The target is the bacterial transcription termination/antitermination protein NusG: MENHDDSLEPEQAGGHLCHTPPGKEWYALYVQVNHEKEVVKRLEQKEVGCFLPLMETWSKRRDRRKKIQLPMFPGYVFVHVLRDSYVHLTVVKTPGALSLLHNSQGPLSIPSYQVENLRTMINSIQPLEIHPYLRQGDWVHVVRGPLAGCIGILNRVDPKKGRLIVSVDIIKKSVSVELDLEDVEPAIAPICM

The starting design is a 63-residue minibinder: QFSKDQILFFLELLEGLKNGKFKSFDELLEAFYKIFKDYDDWEYFYLNAKFMYKLFKKFKEKQ

The two are predicted to dock like this:
Amino acid sequence: MENHDDSLEPEQAGGHLCHTPPGKEWYALYVQVNHEKEVVKRLEQKEVGCFLPLMETWSKRRDRRKKIQLPMFPGYVFVHVLRDSYVHLTVVKTPGALSLLHNSQGPLSIPSYQVENLRTMINSIQPLEIHPYLRQGDWVHVVRGPLAGCIGILNRVDPKKGRLIVSVDIIKKSVSVELDLEDVEPAIAPICM
Amino acid sequence: QFSKDQILFFLELLEGLKNGKFKSFDELLEAFYKIFKDYDDWEYFYLNAKFMYKLFKKFKEKQ
């Protein structure tokens, strides 16, 4: 019988709204950089609620065709735990963990709506597209071939052939040119807008 | 690696993005650069900027 004594204060009585379970709060756990996923795995083995916001991208260093996930907040994992010094100590003692984000009053809890909004925002972006760097309307910089050095606007992508149609200004005339994905890099809007 | 204050400012920036506080993507991007002005990883900046652009487009239509 979990609630034998009704002398417990309103927290128990009011804890059934659509939010996190009563008593648990979100914290940011500082961890060794590049160890975020390992710390999450260890926390999950301890049944500690945690959240690591990730961005999907394509690996350029080991295998250009392999999807990888990089932390949105390098060196940080969000944890969902009771406001309790013993629980906090258990979290911080996890191998790879360094400390909880804190202020002058102790460990800093993060408003749950900020974490849940972030989770919702990340989840609202569907799985990684095949070529996440380039979309119609993106600016691209041509890095190989006879048009190397030009900046253009991506008109179309042919995912089956890995080819792009790019509008490039040449002698005050806009032309559409078919380029390979490997011949362009993402660009920021031209400097002299 | 982010400092404590950078984490908090980034969370506030993302909340503002969801709530439609930025008039344009350029305004959002400028606020992002101010948080991480001495961070020198162009690939991280580009990937994050593109990710935030997807978020900006998604939540701009809900205003």

The binder meets NusG mainly through its first and third helices. Helix 1 lies against a hydrophobic patch formed by the target's M72, F73, Y76 and F78, and reaches a target helix bearing Y113, Q114, N117 and M121. Helix 3 covers the target's M55, T57, I122 and I125, while the binder's opening loop sits beside the target's Y30 and P74. All structures and binding effects discussed here are inferred by computation, and none has been observed in an experiment.

Is binding to the target diminished in the Q1M variant? No, it is predicted to be undiminished. In the opening loop, Q1 lies against the target's Y30 and hydrogen bonds to it. Methionine keeps the packing but gives up the bond, and as the binder shifts, its I7 reaches the target's F78 and its L11 reaches Q114. These changes seem to cancel, and the starting design remains the best design so far.

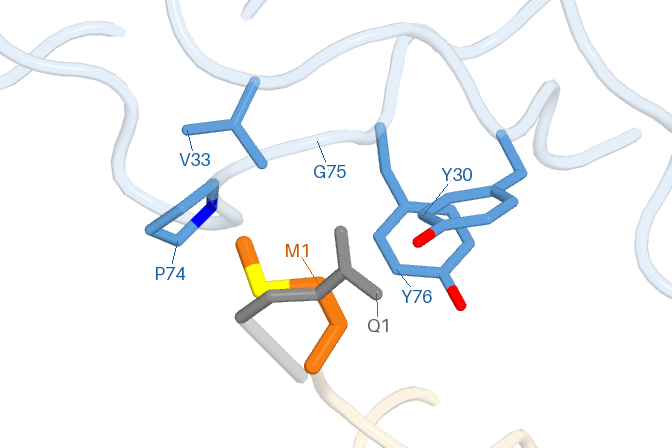
Q1M near the target's Y30, V33 and Y76, with the old side chain in gray, the new one in orange and the target's residues in blue. Dashes in these pictures mark polar contacts in a single prediction; the description keeps to bonds found in a majority of the models.

Would I7W give the target a stronger partner than the best design so far? No, a far weaker one is predicted. I7, in helix 1, rests against the target's F73 and Y76. With tryptophan there, no reliable bound arrangement emerges, so there are no new contacts to inspect. The double ring may be too bulky for the space, and the edit is dropped.

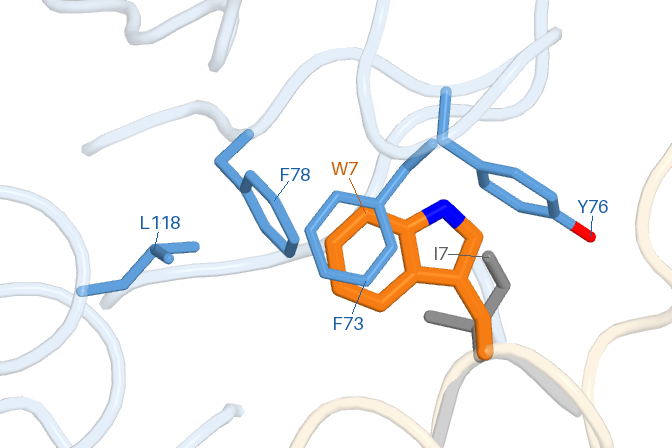
I7W laid onto the earlier design's pose, beside the target's F73, Y76, F78 and L118.

How should we characterise the binding outcome of L11R? Predicted binding is severely impaired. One turn further along helix 1, L11 nestles among the target's F73, F78 and I110, and the arginine variant cannot be placed on the target with any confidence. Burying a charge among hydrophobic side chains is costly, which is the likely reason. Leucine stays.

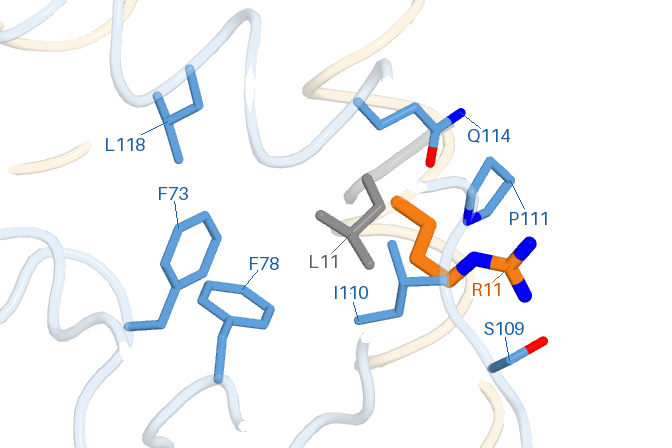
L11R among the target's F73, F78, I110 and Q114.

After F2I, how well does this binder bind? Probably better than before, according to the prediction. F2, in the opening loop, touches the target's F73 and P74. Isoleucine touches F73 and Y76 instead, and the backbone hydrogen bond to Y76 survives. Along helix 1, I7 gains the target's F78 and L11 trades I110 for Q114, while L14 and L17 lose M72 and M121. The contacts are a mixed picture, but the smaller, branched side chain may seat the loop more comfortably. F2I is carried forward.

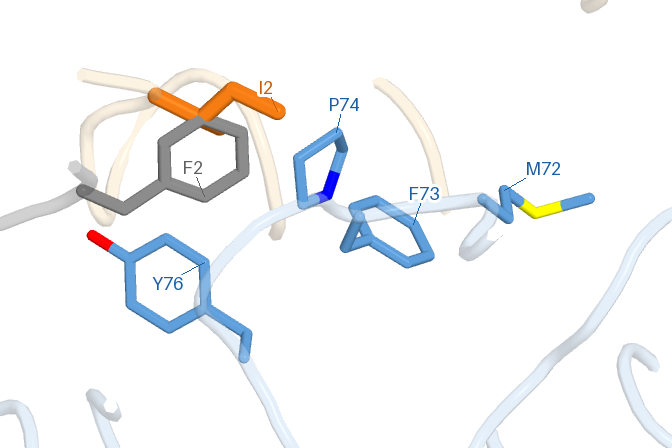
F2I beside the target's M72, F73, P74 and Y76.

Does the K18Q variant bind the target less well than the best design so far? No, it is expected to bind about as well. Near the end of helix 1, K18 hydrogen bonds to the target's N117 and leans on M121. In a shifted pose, glutamine retains only the contact with M121. Neither the lysine's charge nor its hydrogen bond appears to be worth much here, but the edit brings no gain and is not kept.

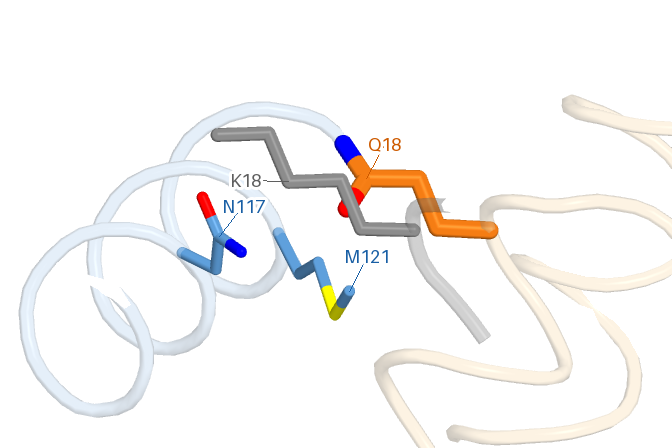
K18Q next to the target's N117 and M121.

Could Y44V give the binder a tighter hold on the target? No, the modelled hold stays similar. Y44, in helix 3, lies on the target's P74 and hydrogen bonds to the backbone of M72. Valine still reaches P74 but has no hydroxyl to offer. The binder moves, and its N48 now bonds to the M72 backbone, a handover that may explain why so large a cut is tolerated. Tyrosine is retained.

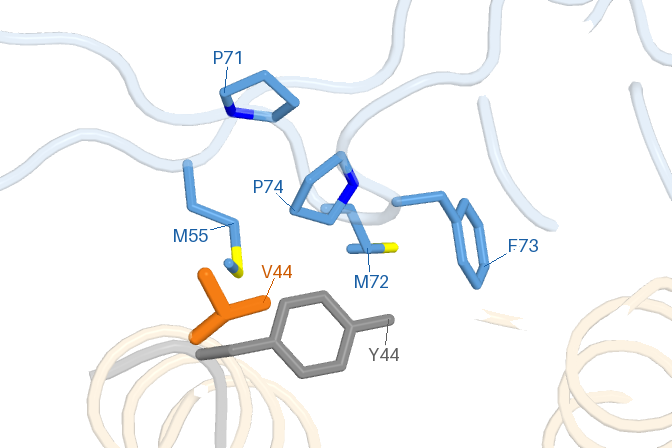
Y44V near the target's M55, M72 and P74.

Does F25Q diminish binding to the target? Yes, the computed binding is diminished. Position 25 lies in helix 2, and neither residue there makes lasting contact with NusG. Yet the pose changes: the binder's L14 gains the target's L118 and Y44 gains M55 and L70, while K18 leaves M121 and the binder's E43 loses a salt bridge to the target's K60. The phenylalanine may help hold the binder's own helices in place, so that a polar replacement disturbs the interface indirectly. The edit is set aside.

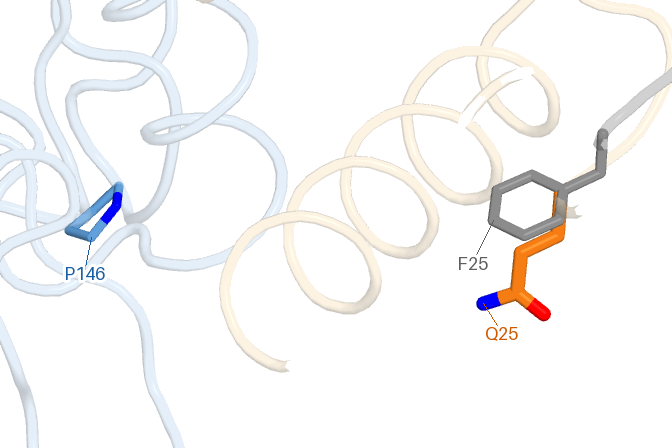
F25Q, shown with the target's P146.

Can we check whether F51W gives the target a stronger partner? The prediction is for an equivalent one. F51, in the middle of helix 3, contacts the target's M55, M72, I122 and I125. Tryptophan keeps both methionines and adds E56, but lets go of the isoleucines. With the binder repositioned, its K58 replaces its K54 against I125, and its L47 leaves T57. A larger aromatic ring seems to be accommodated without profit, so F51 remains.

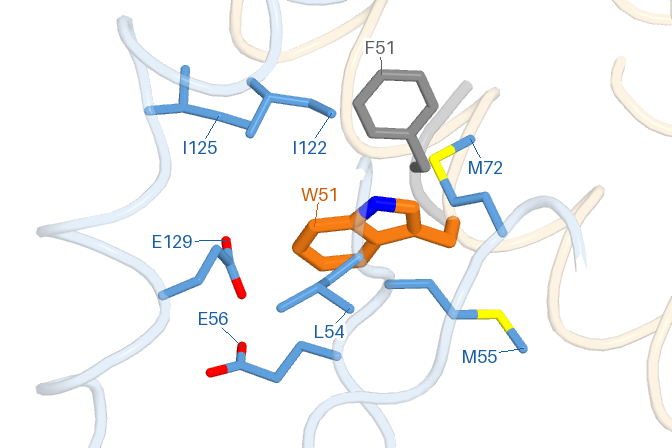
F51W among the target's M55, E56, M72, I122 and I125.

What is the binding outcome of L47H? Improved binding is predicted. L47, in helix 3, sits against the target's M55 and T57. Histidine packs against T57 and L70 and also hydrogen bonds to T57, which leucine cannot do. The pose adjusts so that the binder's L11, L14 and L17 meet the target's F73, M72 and M121 respectively, though L11 leaves Q114. A polar ring plausibly suits a neighbor with a hydroxyl, and the reseating of helix 1 may contribute too. L47H joins F2I in the best design so far.

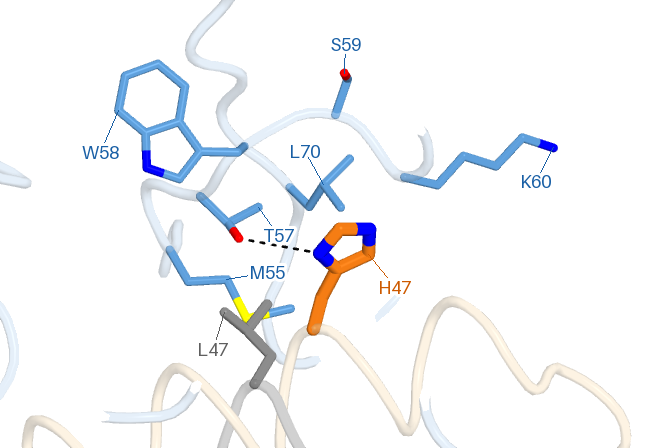
L47H beside the target's M55, T57 and L70.

How well does the binder bind after F59D? The computation suggests much less well than before. F59, late in helix 3, rests on the target's M121. Aspartate still touches it, but offers a small charged group in place of a broad nonpolar face. The binder shifts, and the contacts that L11, L14 and L17 have just gained are lost. New ones, from L14 to the target's L118 and from Y44 to L70 and the P71 backbone, do not make up for it. M121 probably needs hydrophobic cover from this position, and the edit is discarded.

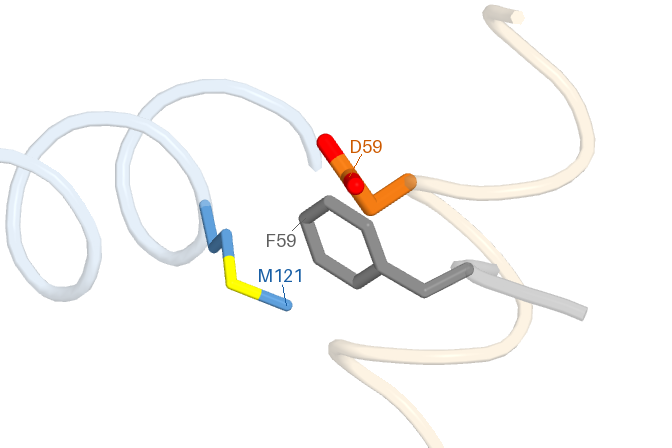
F59D at the target's M121, with the old binder laid onto the new pose.

Does the F51L variant bind less well than the best design so far? Yes, it is predicted to bind far less well. Leucine holds on to the target's M72 but gives up M55, I122 and I125. The binder also moves, pulling its L11 from F73 and its L14 from M72. Since tryptophan is tolerated here, being hydrophobic is apparently not enough: the position seems to need the breadth of an aromatic ring. Phenylalanine is kept.

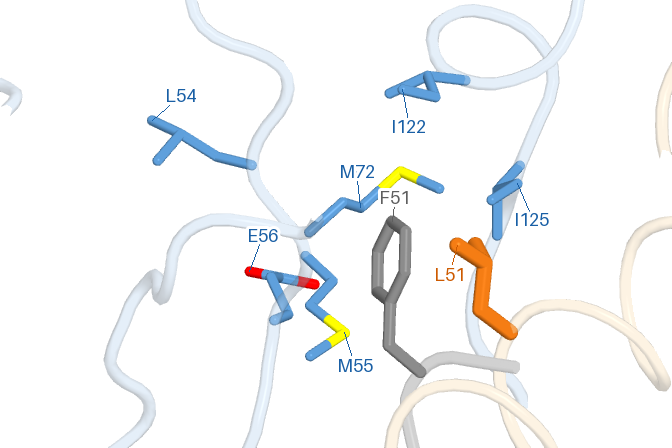
F51L among the target's M55, M72, I122 and I125.

Could I7F tighten the binder's hold on the target? Yes, a tighter hold is predicted. Where isoleucine touches the target's F73 and Y76, phenylalanine keeps both and extends to A28, F78, L101 and I110. The binder's K4 gains a backbone hydrogen bond to Y76, its L14 reaches F73, and its E15 takes over from K18 in bonding to N117. Taken together with I7W, this suggests a pocket that isoleucine underfills, a single ring fits and a double ring overcrowds. I7F is added to the best design so far.

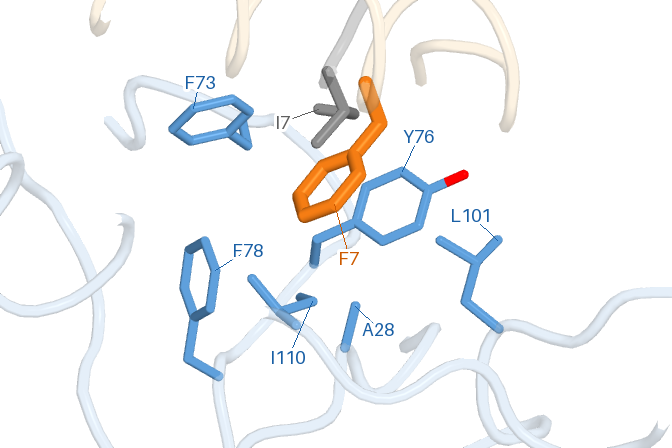
I7F surrounded by the target's A28, F73, Y76, F78, L101 and I110.

Is binding diminished by K58W? Yes, it is diminished in the model. K58, toward the end of helix 3, lies against the target's S124, and tryptophan touches I125 as well. The binder shifts, however, and although its L11 gains I110, its L14 loses F73 and its L17 loses M121. The rigid ring may win its local contact at the expense of how helix 1 sits. Lysine stays.

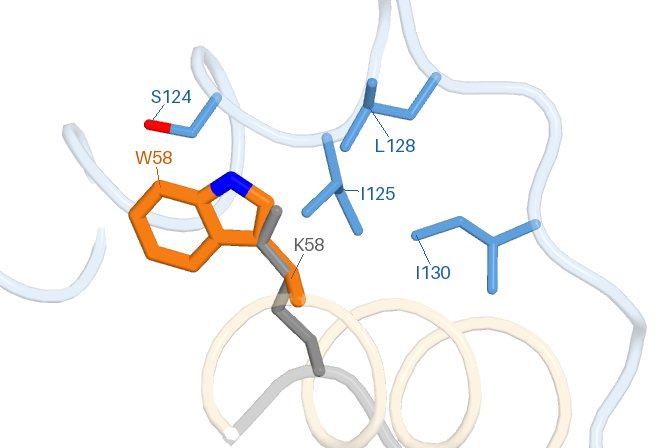
K58W next to the target's S124 and I125.

Would K50R make a stronger partner for the target than the best design so far? No, the two are computed to be about equivalent. K50, in helix 3, forms a salt bridge with the target's D138. Arginine carries the same charge but only grazes D138 and P132. That the bridge can go so cheaply suggests it adds little, as is common for ion pairs exposed to water. The edit is not adopted.

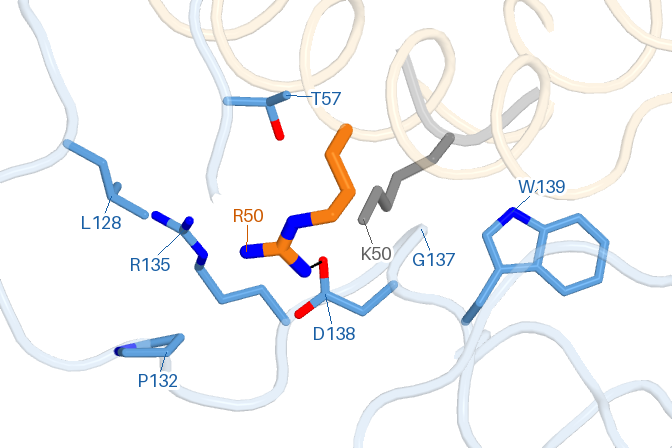
K50R near the target's P132 and D138.

How would we describe the binding outcome of K18Y? Modelled binding is improved. Tyrosine lies against the same target residues as lysine, N117 and M121, but presents a flat ring that can cover more of them. As the pose shifts, the binder's L11 gains F78 and I110, its L14 trades M72 and M121 for L118, and its F10 leaves M72. Glutamine makes no difference at this position, so the gain may come from the ring and the way it resettles helix 1. K18Y is carried forward.

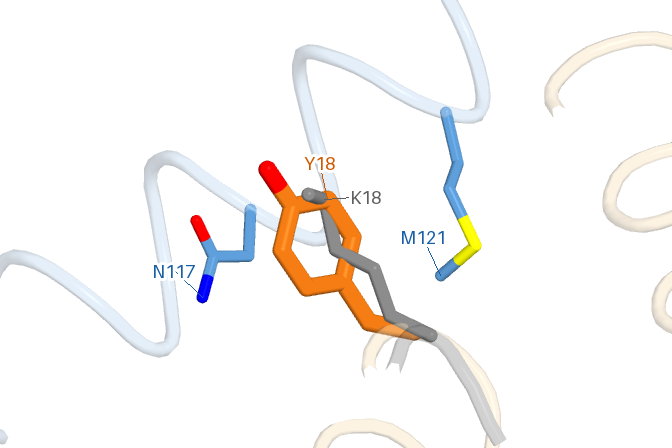
K18Y against the target's N117 and M121.

After E15N, how well does this binder bind? Probably about as well as before, by the prediction. E15, in helix 1, rests on the target's Y113 and hydrogen bonds to N117. Asparagine keeps the bond to N117 and leaves Y113 for Q114, packing against it and bonding to its backbone. Nearby, the binder's E12 loses its hydrogen bond to Q114, L11 swaps I110 for Q114, and L14 leaves L118. This polar stretch seems to accept alternative pairings and not to need the negative charge. Glutamate remains.

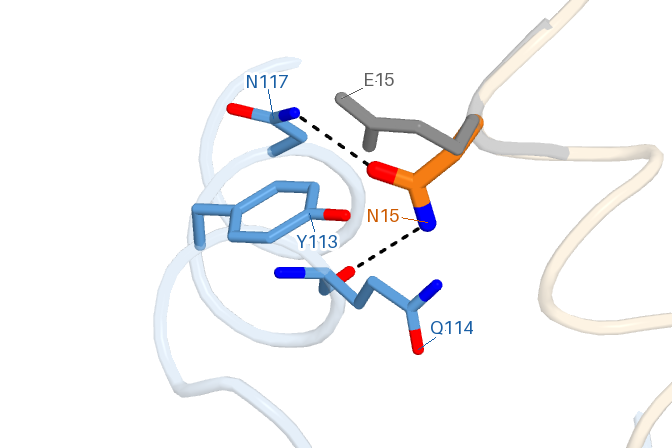
E15N beside the target's Y113, Q114 and N117, with the old binder laid onto the new pose.

Does the Y18F variant bind the target less well than the best design so far? Yes, weaker binding is expected. Only a hydroxyl is removed, and the ring still contacts the target's N117 and M121. The binder's E15 switches its hydrogen bonding from N117 to Y113 and Q114, its E12 loses Q114, and its F51 gains M72. The hydroxyl has no evident bond to the target, so the contacts do not fully explain the loss. It may suit this partly polar setting, and tyrosine is retained.

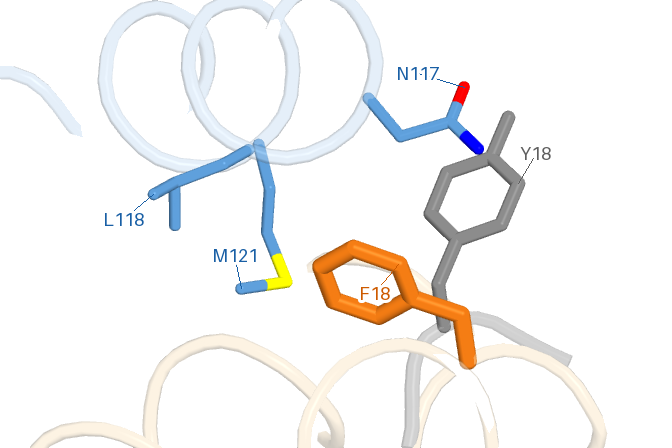
Y18F near the target's N117, L118 and M121.

Could A31F give the binder a tighter hold on the target? No, a much looser hold is predicted. Position 31 is in helix 2, and neither alanine nor phenylalanine has a consistent contact with NusG. The binder's F51 gains the target's M72, while E12 and E15 lose their hydrogen bonds to Q114 and N117. Those changes hardly account for so large a drop, and the ring may instead crowd the binder's own fold. The edit is rejected.

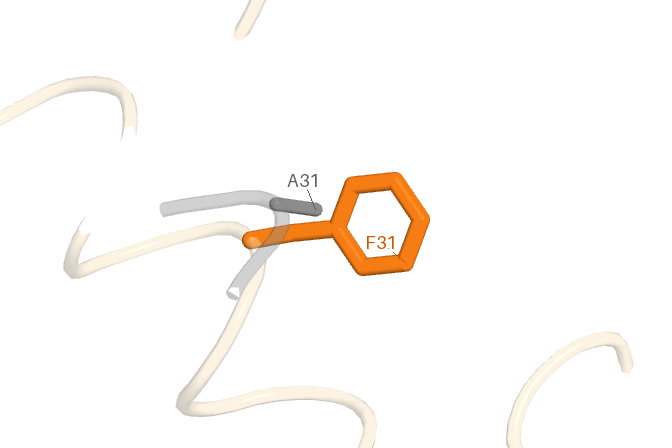
A31F in the binder, with no target residue close enough to be drawn.

The best design overall is F2I/I7F/K18Y/L47H, which has a confidently modelled interface and is predicted to bind far better than the starting design: QISKDQFLFFLELLEGLYNGKFKSFDELLEAFYKIFKDYDDWEYFYHNAKFMYKLFKKFKEKQ

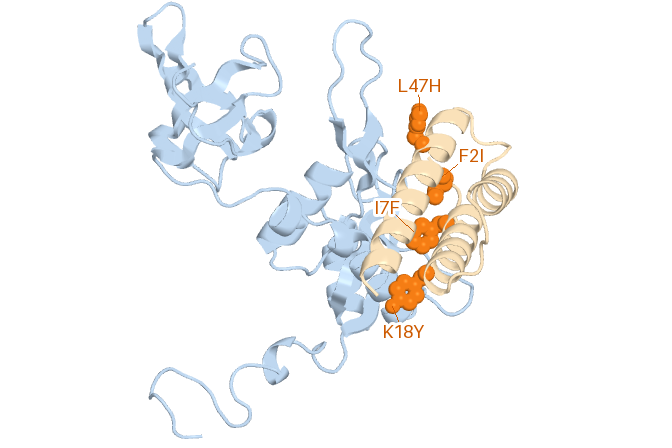
The whole final complex, with the target in pale blue, the binder in pale orange and the side chains that differ from the start as orange spheres.

What, then, does this target want from a binder? Around its F73, Y76 and F78, the predictions favor closely fitted hydrophobic side chains: isoleucine at binder position 2, phenylalanine at 7 and leucine at 11. Along its helix from N117 to I125, they favor tyrosine at 18 and phenylalanine at 59, with an aromatic ring at 51 against the neighboring M55. Histidine is preferred to leucine at 47, although its hydrogen bond to T57 is not evident in the final complex. The polar contacts from positions 1, 15, 44 and 50 appear replaceable.

The predictions argue against charge at 11 or 59, tryptophan at 7 or 58, shrinking 51 to leucine, and removing the hydroxyl at 18. They also favor leaving F25 and A31 alone, since residues with no steady contact to NusG may still support the ones that carry the interface.